# Mutating an antibody Fv against a winged helix DNA-binding protein

The starting design is an antibody Fv that sits against a largely helical, hydrophobic face of its target, a winged helix DNA-binding protein from Candidatus Naiadarchaeales. All structures and outcomes here are computed predictions, not assay measurements.

Target, possibly a single domain: MPAKSEKSELEALFFRDKPARLLVHIKKEHRSYASVLSRQINATYAHTKEILDRMHSLGLVTFSKTGRTKYVTLTPVGKDLAEHFEALIFKRMGSK

Starting design: VH: EVQLVQSGAEVKKPGESLRISCKGSGYTFTDYYISWVRQMPGKGLEWMGRIYTSNSATNYSPSFQGHVTLSADKSISTAYLQWSSLKASDTAIYYCARSKPQGLGRLDSWGQGTLVTVSS VL: DIQMTQSPSSLSASVGDRVTITCRASQSIEFLLNWYQQKPGKAPKLLIYAAFLLQSGVPSRFSGRLSGTDFTLTISSLQPEDFATYYCQQTDNTPWTFGQGTKVEIK

Here is the predicted structure of the unmutated complex.
């Protein structure tokens, strides 16, 4: 793989943006939350929350709260979309 | 069964007013926007605007702002498209279509269309 | 306003052909693009939403793809009932805008 700065440019070419990666991570974990997701997509907590709020407004995720923790799950449409993004990421990486 | 049934064809003269209707059934009318889409003869689709039927909040395409008025009467599950003064260039088929606020903007059910003919 | 440019404007193909229609957005719209089919004398019918997702009741020969601001609709094996005009629609920002349409003619 190229150097880190080149990897960031290649990630923009291969994965498009952080929202697609975020949906894929939520799918894999069944239920997640913003601090875990921010690490997984290499984004600030604030930026991750902005992405999650937009996904909620689009009907792709739902939030639930247990105690102090706000959990994120995919809607049925969000899961279907995440599956398409997952296939694109897998195909672009040339996996067999 | 979800249906959007539009009022019948209209033949009008320039300067006349007109209101056409779109009645929804088979679903909770107030959960949806109603969009209006114009198709001029032999041309493509143009989004004119939408109304959220729950509270009558509107969003107009700039091309139609000030020329048409969208309204809804939720007590009879009906949305309206209205002109105060028709122009010959308003000759077209007008469709209504519904979309859910958190539904990715998909227009998943359409009325049959209303032909409006404005002869000069 | 976001412009949607479709190509080609029209095409002729035989039953069984693979047909691809392209729509390009004037700026990033992420995946917020829908495809519609309109047969003569009829209202448009939703085929695909969110660039990829097949609407219920739509045959699996229809599929959507996305690369940057380029979106494609593919019909894997053209059927006689697929004679129609196809429109893309962006839903990223109002006003929602349609492409100008692609007319598919079957010999």
């Amino acid at each position: 793989m190229p150097a880190k700065s080149e990897k960031s440019e290649l990630e923009a070419l291969f994965f498009r943006d952080k929202p697609a990666r975020l949906l894929v991570h939520i799918k894999k974990e069944h239920r997640s939350y913003a601090s875990v997701l921010s690490r997984q997509i290499n984004a600030t907590y604030a930026h991750t929350k902005e992405i999650l709020d937009r996904m909620h407004s689009l009907g792709l995720v739902t939030f639930s709260k247990t105690g102090r923790t706000k959990y994120v799950t995919l809607t049925p449409v969000g899961k279907d979309l995440a599956e398409h993004f997952e296939a694109l990421i897998f195909k672009r990486m040339g996996s067999k | 069964e979800v249906q959007l049934v539009q009022s019948g064809a209209e033949v009008k003269k320039p300067g006349e007013s007109l209101r056409i209707s779109c009645k929804g059934s088979g679903y909770t009318f107030t959960d949806y926007y109603i969009s209006w889409v114009r198709q001029m003869p032999g041309k493509g689709l143009e989004w004119m605007g939408r109304i959220y039927t729950s509270n009558s909040a509107t969003n107009y395409s700039p091309s139609f702002q000030g020329h048409v008025t969208l309204s809804a009467d939720k007590s009879i599950s009906t949305a309206y498209l209205q002109w105060s003064s028709l122009k010959a260039s308003d000759t077209a088929i007008y469709y209504c279509a519904r979309s859910k606020p958190q539904g990715l903007g998909r227009l998943d059910s359409w009325g049959q269309g209303t032909l409006v003919t404005v002869s000069s | 306003d976001i412009q949607m440019t479709q190509s080609p404007s029209s095409l002729s193909a035989s039953v069984g052909d693979r047909v691809t229609i392209t729509c390009r957005a004037s700026q990033s719209i992420e995946f917020l693009l829908n495809w519609y089919q309109q047969k003569p004398g009829k209202a448009p019918k939703l085929l695909i939403y969110a660039a990829f997702l097949l609407q219920s009741g739509v045959p699996s020969r229809f599929s959507g793809r996305l690369s940057g601001t380029d979106f494609t609709l593919t019909i894997s094996s053209l059927q006689p009932e697929d004679f129609a005009t196809y429109y893309c629609q962006q839903t990223d920002n109002t006003p929602w805008t349609f492409g100008q349409g692609t007319k598919v003619e079957i010999k």

H: and L: mark heavy- and light-chain residues, numbered sequentially along each chain; unprefixed residues belong to the target. The light chain dominates the interface, laying phenylalanines and leucines against Leu58, Leu60 and the helix around Phe85, while acidic side chains pair with Arg54. The heavy chain contributes through CDR-H3.

Each round mutates the parent sequence, the best design so far, and its mutations are discarded unless stated otherwise.

## Round 1

The variant has isoleucine in place of L:Leu32, which touches Leu58, and tryptophan in place of L:Phe52, which meets Leu81, His84, Phe85 and Leu88. Predicted affinity is much lower. No reliable pose emerges, and the contacts do not explain why such conservative mutations cost so much.

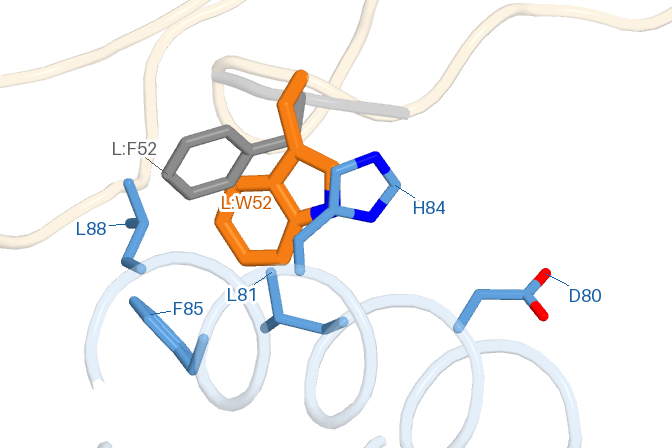
Tryptophan (orange) in place of L:Phe52 (gray), overlaid on the parent pose near the target's His84 and Phe85 (blue). Here and below, any dashes link polar atoms that lie close in one sampled model; the discussion ignores those that don't recur across predictions.

## Round 2

Aspartate goes in place of L:Glu30, salt-bridged to Arg54, and leucine in place of framework residue L:Tyr49, which grazes Val77. The pair is predicted to impair binding severely. The Fv cannot be placed confidently; both side chains shorten, so lost reach may matter.

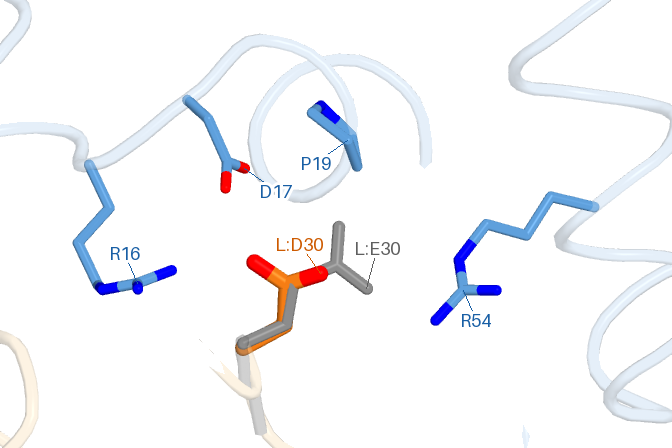
Aspartate in place of L:Glu30, overlaid near Pro19 and Arg54.

## Round 3

This round puts methionine in place of L:Glu30, isoleucine in place of L:Leu32 and tryptophan in place of L:Tyr49, residues that meet Arg54, Leu58 and, marginally, Val77. Predicted affinity is higher, and the variant becomes the parent sequence.

In a shifted pose, L:Met30 lies against Pro19 and Arg54, L:Ile32 retains Leu58, and L:Trp49 reaches Leu81. L:Ser28 gains hydrogen bonds to Arg54, and H:Gln102 trades its bond to the His56 backbone for contact with Val77. L:Phe31 leaves Leu60, and L:Phe52 leaves His84. The added packing and hydrogen bonding probably outweigh the lost salt bridge, although no single mutation can be credited.

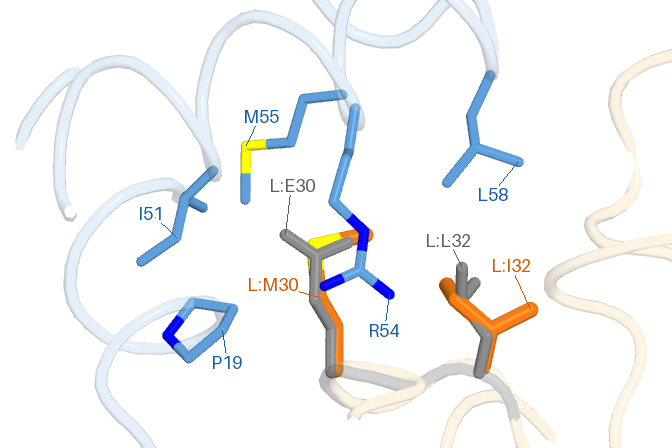
Methionine and isoleucine in place of L:Glu30 and L:Leu32, overlaid in the new pose near Pro19, Arg54 and Leu58.

## Round 4

Alanine is tried in place of H:Leu104, which contacts Leu60 and Leu81; histidine in place of L:Leu53, against His84, Phe85 and Leu88; and tyrosine in place of L:Asp92, salt-bridged to Arg54. The combination is predicted to be highly damaging. No dependable pose results, plausibly because two leucines are withdrawn from a hydrophobic surface.

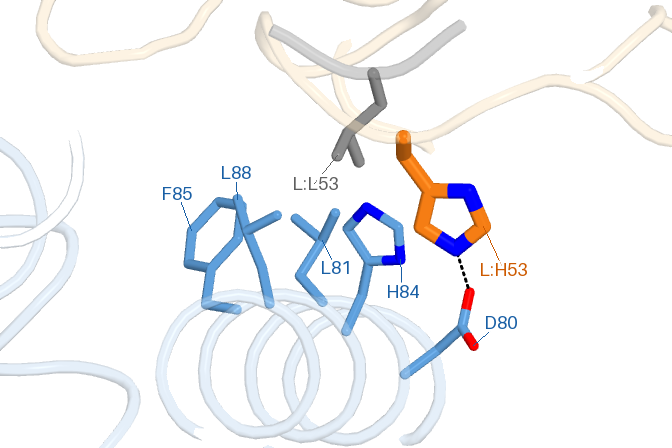
Histidine in place of L:Leu53, beside His84, Phe85 and Leu88.

## Round 5

The mutations are lysine in place of L:Ser28, hydrogen-bonded to Arg54, and isoleucine in place of L:Phe52, now against Phe15 and Phe85. Predicted affinity is lower.

L:Lys28 makes no lasting contact, while L:Ile52 meets His84, Phe85 and Leu88. L:Met30 and L:Phe31 gain packing, but H:Gln102, L:Trp49 and L:Ala50 lose theirs with Val77, Leu81 and Phe85, respectively. Lost hydrogen bonds, a positive charge near Arg54 and the missing aromatic ring could each contribute.

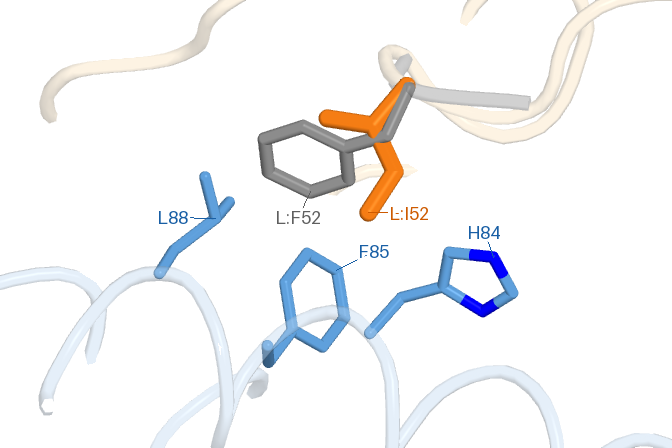
Isoleucine in place of L:Phe52, overlaid in the new pose near His84, Phe85 and Leu88.

## Round 6

Threonine stands in place of L:Ser28, the Arg54 partner, and histidine in place of L:Phe31, which nestles among Pro19, Ala20, Met55, Leu81 and Phe85. Together they are predicted to impair binding greatly. The new contacts are uncertain, but a polar ring probably suits this nonpolar pocket poorly.

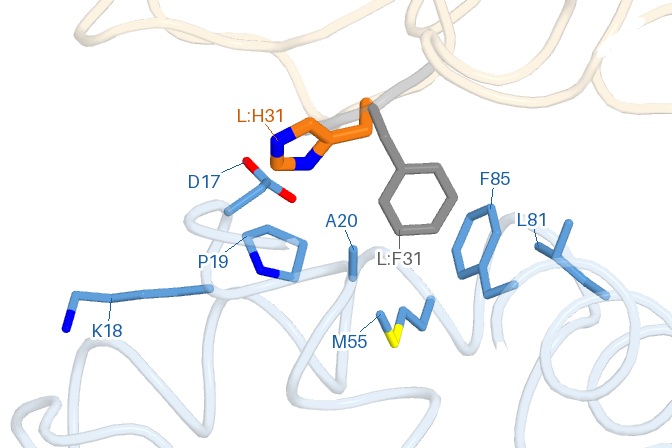
Histidine in place of L:Phe31, overlaid near Pro19, Met55 and Phe85.

## Round 7

The variant carries aspartate in place of H:Gln102, against Val77; serine in place of L:Ile29, which brushes Arg54; and leucine in place of L:Phe52, against Phe15 and Phe85. Predicted affinity is far lower, with no trustworthy pose. Aromatic packing may be lost, and removing the isoleucine could loosen CDR-L1 from within.

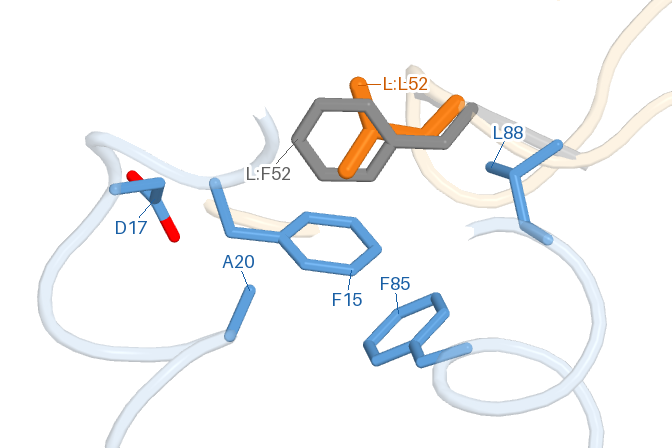
Leucine in place of L:Phe52, overlaid near Phe15 and Phe85.

## Round 8

The sole mutation is tryptophan in place of L:Phe52, which contacts Phe15 and Phe85. It is predicted to be advantageous and enters the parent sequence.

The indole spans Phe14, Asp17, Ala20, Phe85 and Leu88, while L:Leu53 releases Leu88. The larger ring likely bridges the target's loop and helix more fully. Both round 1 mutations are now present, suggesting that their effect depends on L:Met30, L:Trp49 or the shifted pose.

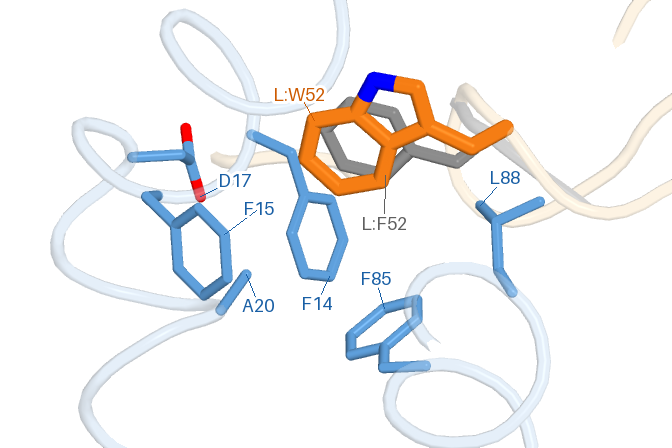
Tryptophan in place of L:Phe52, among Phe14, Asp17, Ala20, Phe85 and Leu88.

## Round 9

Glycine goes in place of L:Ser28, bonded to Arg54, and tryptophan in place of both L:Phe31, in the Met55 pocket, and L:Ile32, against Leu58. The set is predicted to be very damaging. No clear pose is found; adjacent indoles may crowd the interface, and glycine removes a hydrogen-bonding hydroxyl.

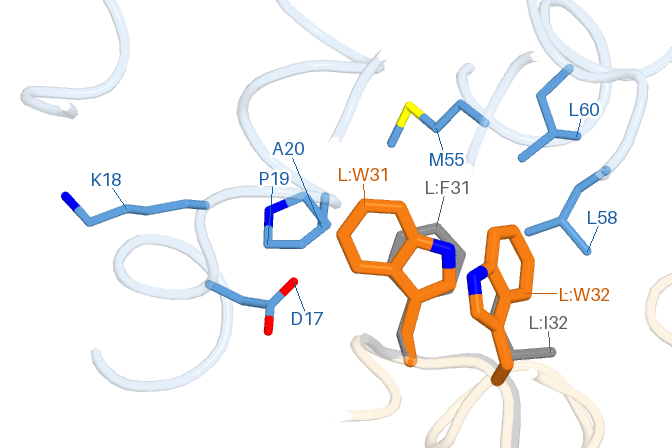
Tryptophans in place of L:Phe31 and L:Ile32, overlaid near Pro19, Met55 and Leu58.

## Round 10

This round tests tyrosine in place of H:Leu104, which touches Leu60 and Leu81, and glycine in place of L:Asp92, paired with Arg54. Predicted affinity is much lower, and the placement is unresolved. Tyrosine may fit the leucine's space poorly, or glycine may slacken CDR-L3.

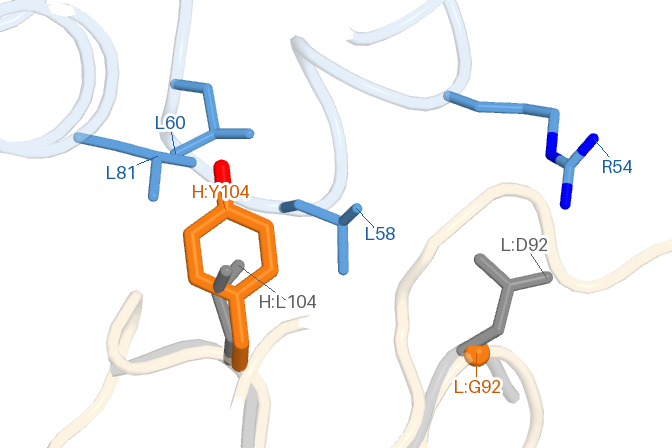
Tyrosine and glycine in place of H:Leu104 and L:Asp92, overlaid near Arg54, Leu60 and Leu81.

## Round 11

Valine appears in place of H:Leu104, against Leu60 and Leu81; tryptophan in place of L:Phe31, in the Met55 pocket; and glutamine in place of L:Asp92, paired with Arg54. These are predicted to impair binding severely.

The Fv adopts a different pose. The H:Val104 backbone hydrogen-bonds to Asp80, and L:Gln92 has no stable partner. L:Trp31 meets Leu10, Leu60, Val77 and Leu81 and bonds to the Leu58 backbone, a relocation suggesting that the original pocket cannot hold an indole.

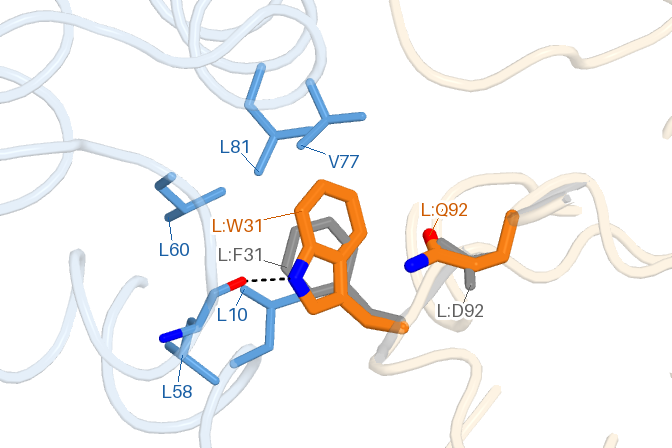
Tryptophan and glutamine in place of L:Phe31 and L:Asp92, overlaid in the new pose with Leu58, Leu60 and Val77.

## Round 12

Tyrosine alone is introduced in place of L:Met30, which rests on Pro19 and Arg54. Predicted affinity is far lower. No convincing pose forms, perhaps because a rigid ring cannot follow a contour that flexible methionine can.

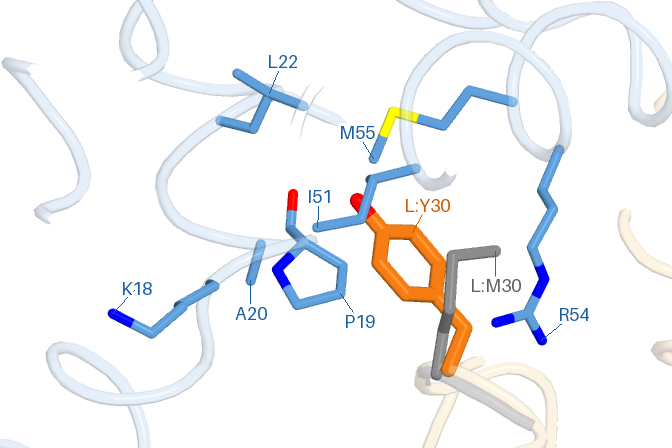
Tyrosine in place of L:Met30, overlaid near Pro19, Ile51 and Arg54.

## Round 13

The variant combines phenylalanine in place of H:Gln102, against Gly59 and Val77; threonine in place of L:Ser28, bonded to Arg54; and methionine in place of L:Phe31, in the Met55 pocket. It is predicted to be strongly damaging. Contacts cannot be assigned, though the pocket may need a flat ring as well as hydrophobicity.

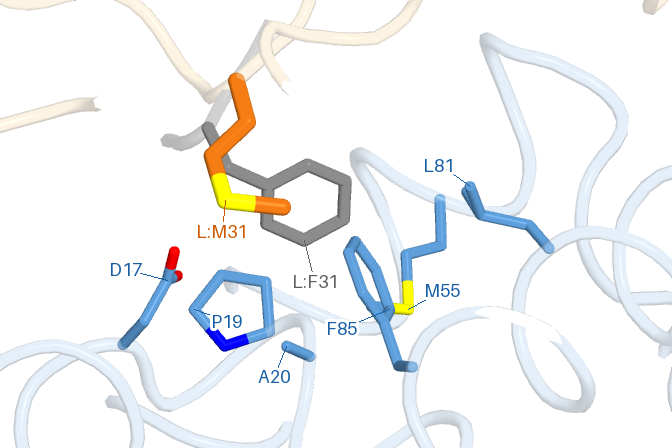
Methionine in place of L:Phe31, among Pro19, Met55 and Phe85.

## Round 14

CDR-L1 receives threonine in place of L:Ser28, bonded to Arg54; asparagine in place of L:Met30, against Pro19 and Arg54; and glutamate in place of L:Ile32, against Leu58. Predicted affinity is much lower, without a reliable pose. Burying a charge against Leu58 is one likely cost.

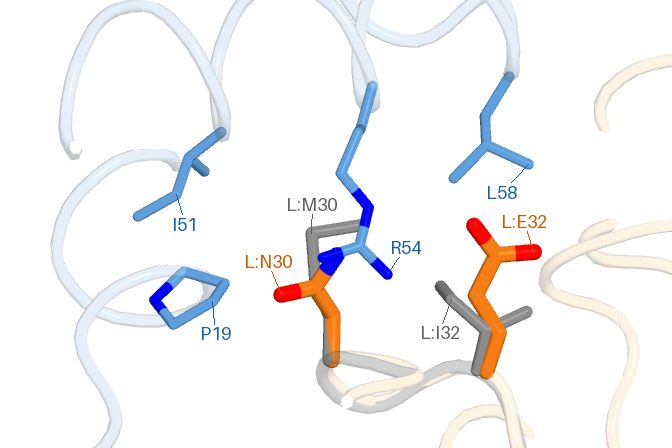
Asparagine and glutamate in place of L:Met30 and L:Ile32, overlaid near Pro19, Arg54 and Leu58.

## Round 15

Isoleucine is tried in place of L:Leu53, which contacts His84 and Phe85, and alanine in place of L:Asp92, salt-bridged to Arg54. The pair is predicted to improve binding and joins the parent sequence.

L:Ile53 keeps the same partners, L:Ala92 only skims Arg54 and Leu58, and L:Trp52 loses Leu88. These contacts do not explain the gain, but the salt bridge appears dispensable here.

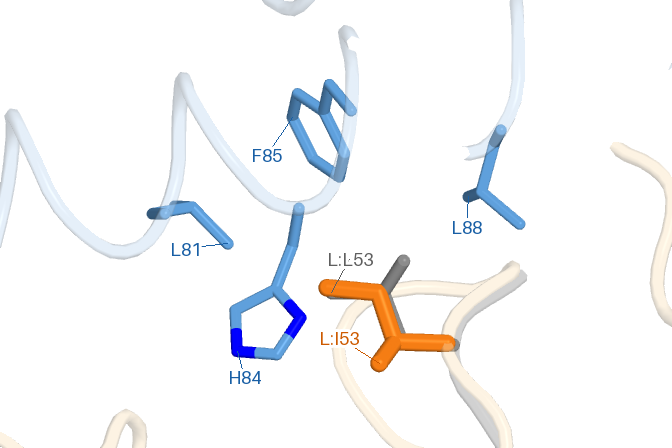
Isoleucine in place of L:Leu53, beside His84 and Phe85.

## Round 16

Serine goes in place of H:Gln102, against Val77, and glycine in place of L:Phe31, in the Met55 pocket. Predicted affinity is far lower. The Fv finds no definite position, most likely because glycine leaves the pocket empty.

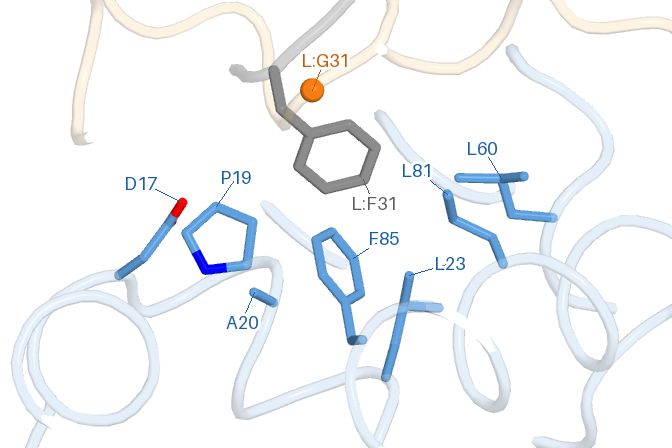
Glycine in place of L:Phe31, near Pro19, Ala20, Leu81 and Phe85.

## The resulting design

The best design comes from round 15: VH: EVQLVQSGAEVKKPGESLRISCKGSGYTFTDYYISWVRQMPGKGLEWMGRIYTSNSATNYSPSFQGHVTLSADKSISTAYLQWSSLKASDTAIYYCARSKPQGLGRLDSWGQGTLVTVSS VL: DIQMTQSPSSLSASVGDRVTITCRASQSIMFILNWYQQKPGKAPKLLIWAAWILQSGVPSRFSGRLSGTDFTLTISSLQPEDFATYYCQQTANTPWTFGQGTKVEIK

It carries L:Met30, L:Ile32, L:Trp49, L:Trp52, L:Ile53 and L:Ala92, with the heavy chain unchanged. Predicted affinity is much higher than at the start, and confidence in the modelled interface is moderate.

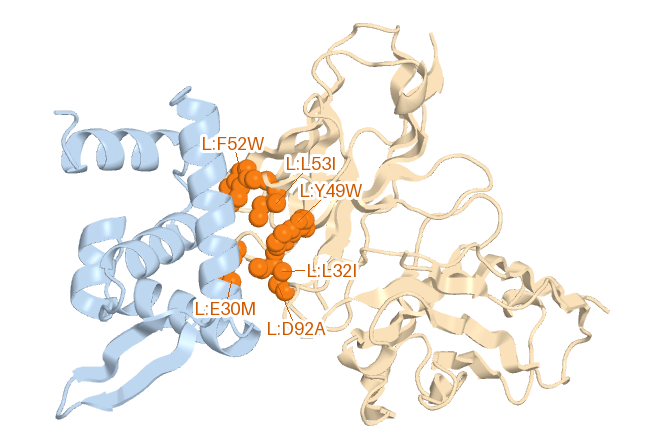
The final complex, with the target pale blue, the binder pale orange and mutated side chains as orange spheres.

## What the target favors

The predictions favor well-fitted hydrophobic side chains: L:Phe31 in the pocket of Pro19, Ala20, Met55, Leu81 and Phe85, and L:Trp52 spanning from the Phe15 loop to Phe85. That tryptophan is the only individually isolated gain, and it depends on its surroundings. Flanking them are flexible L:Met30, aliphatic L:Ile32 on Leu58, and L:Trp49, L:Ile53 and H:Leu104 along the Leu81 helix. Small, polar L:Ser28 hydrogen-bonds to Arg54, and neither original salt bridge appears necessary.

The predictions disfavor tyrosine in place of L:Met30. Less certainly, because the mutations come in combinations, they argue against replacing L:Phe31, L:Ser28 or H:Leu104, removing the ring at L:52, and putting polar or charged groups against the hydrophobic patch.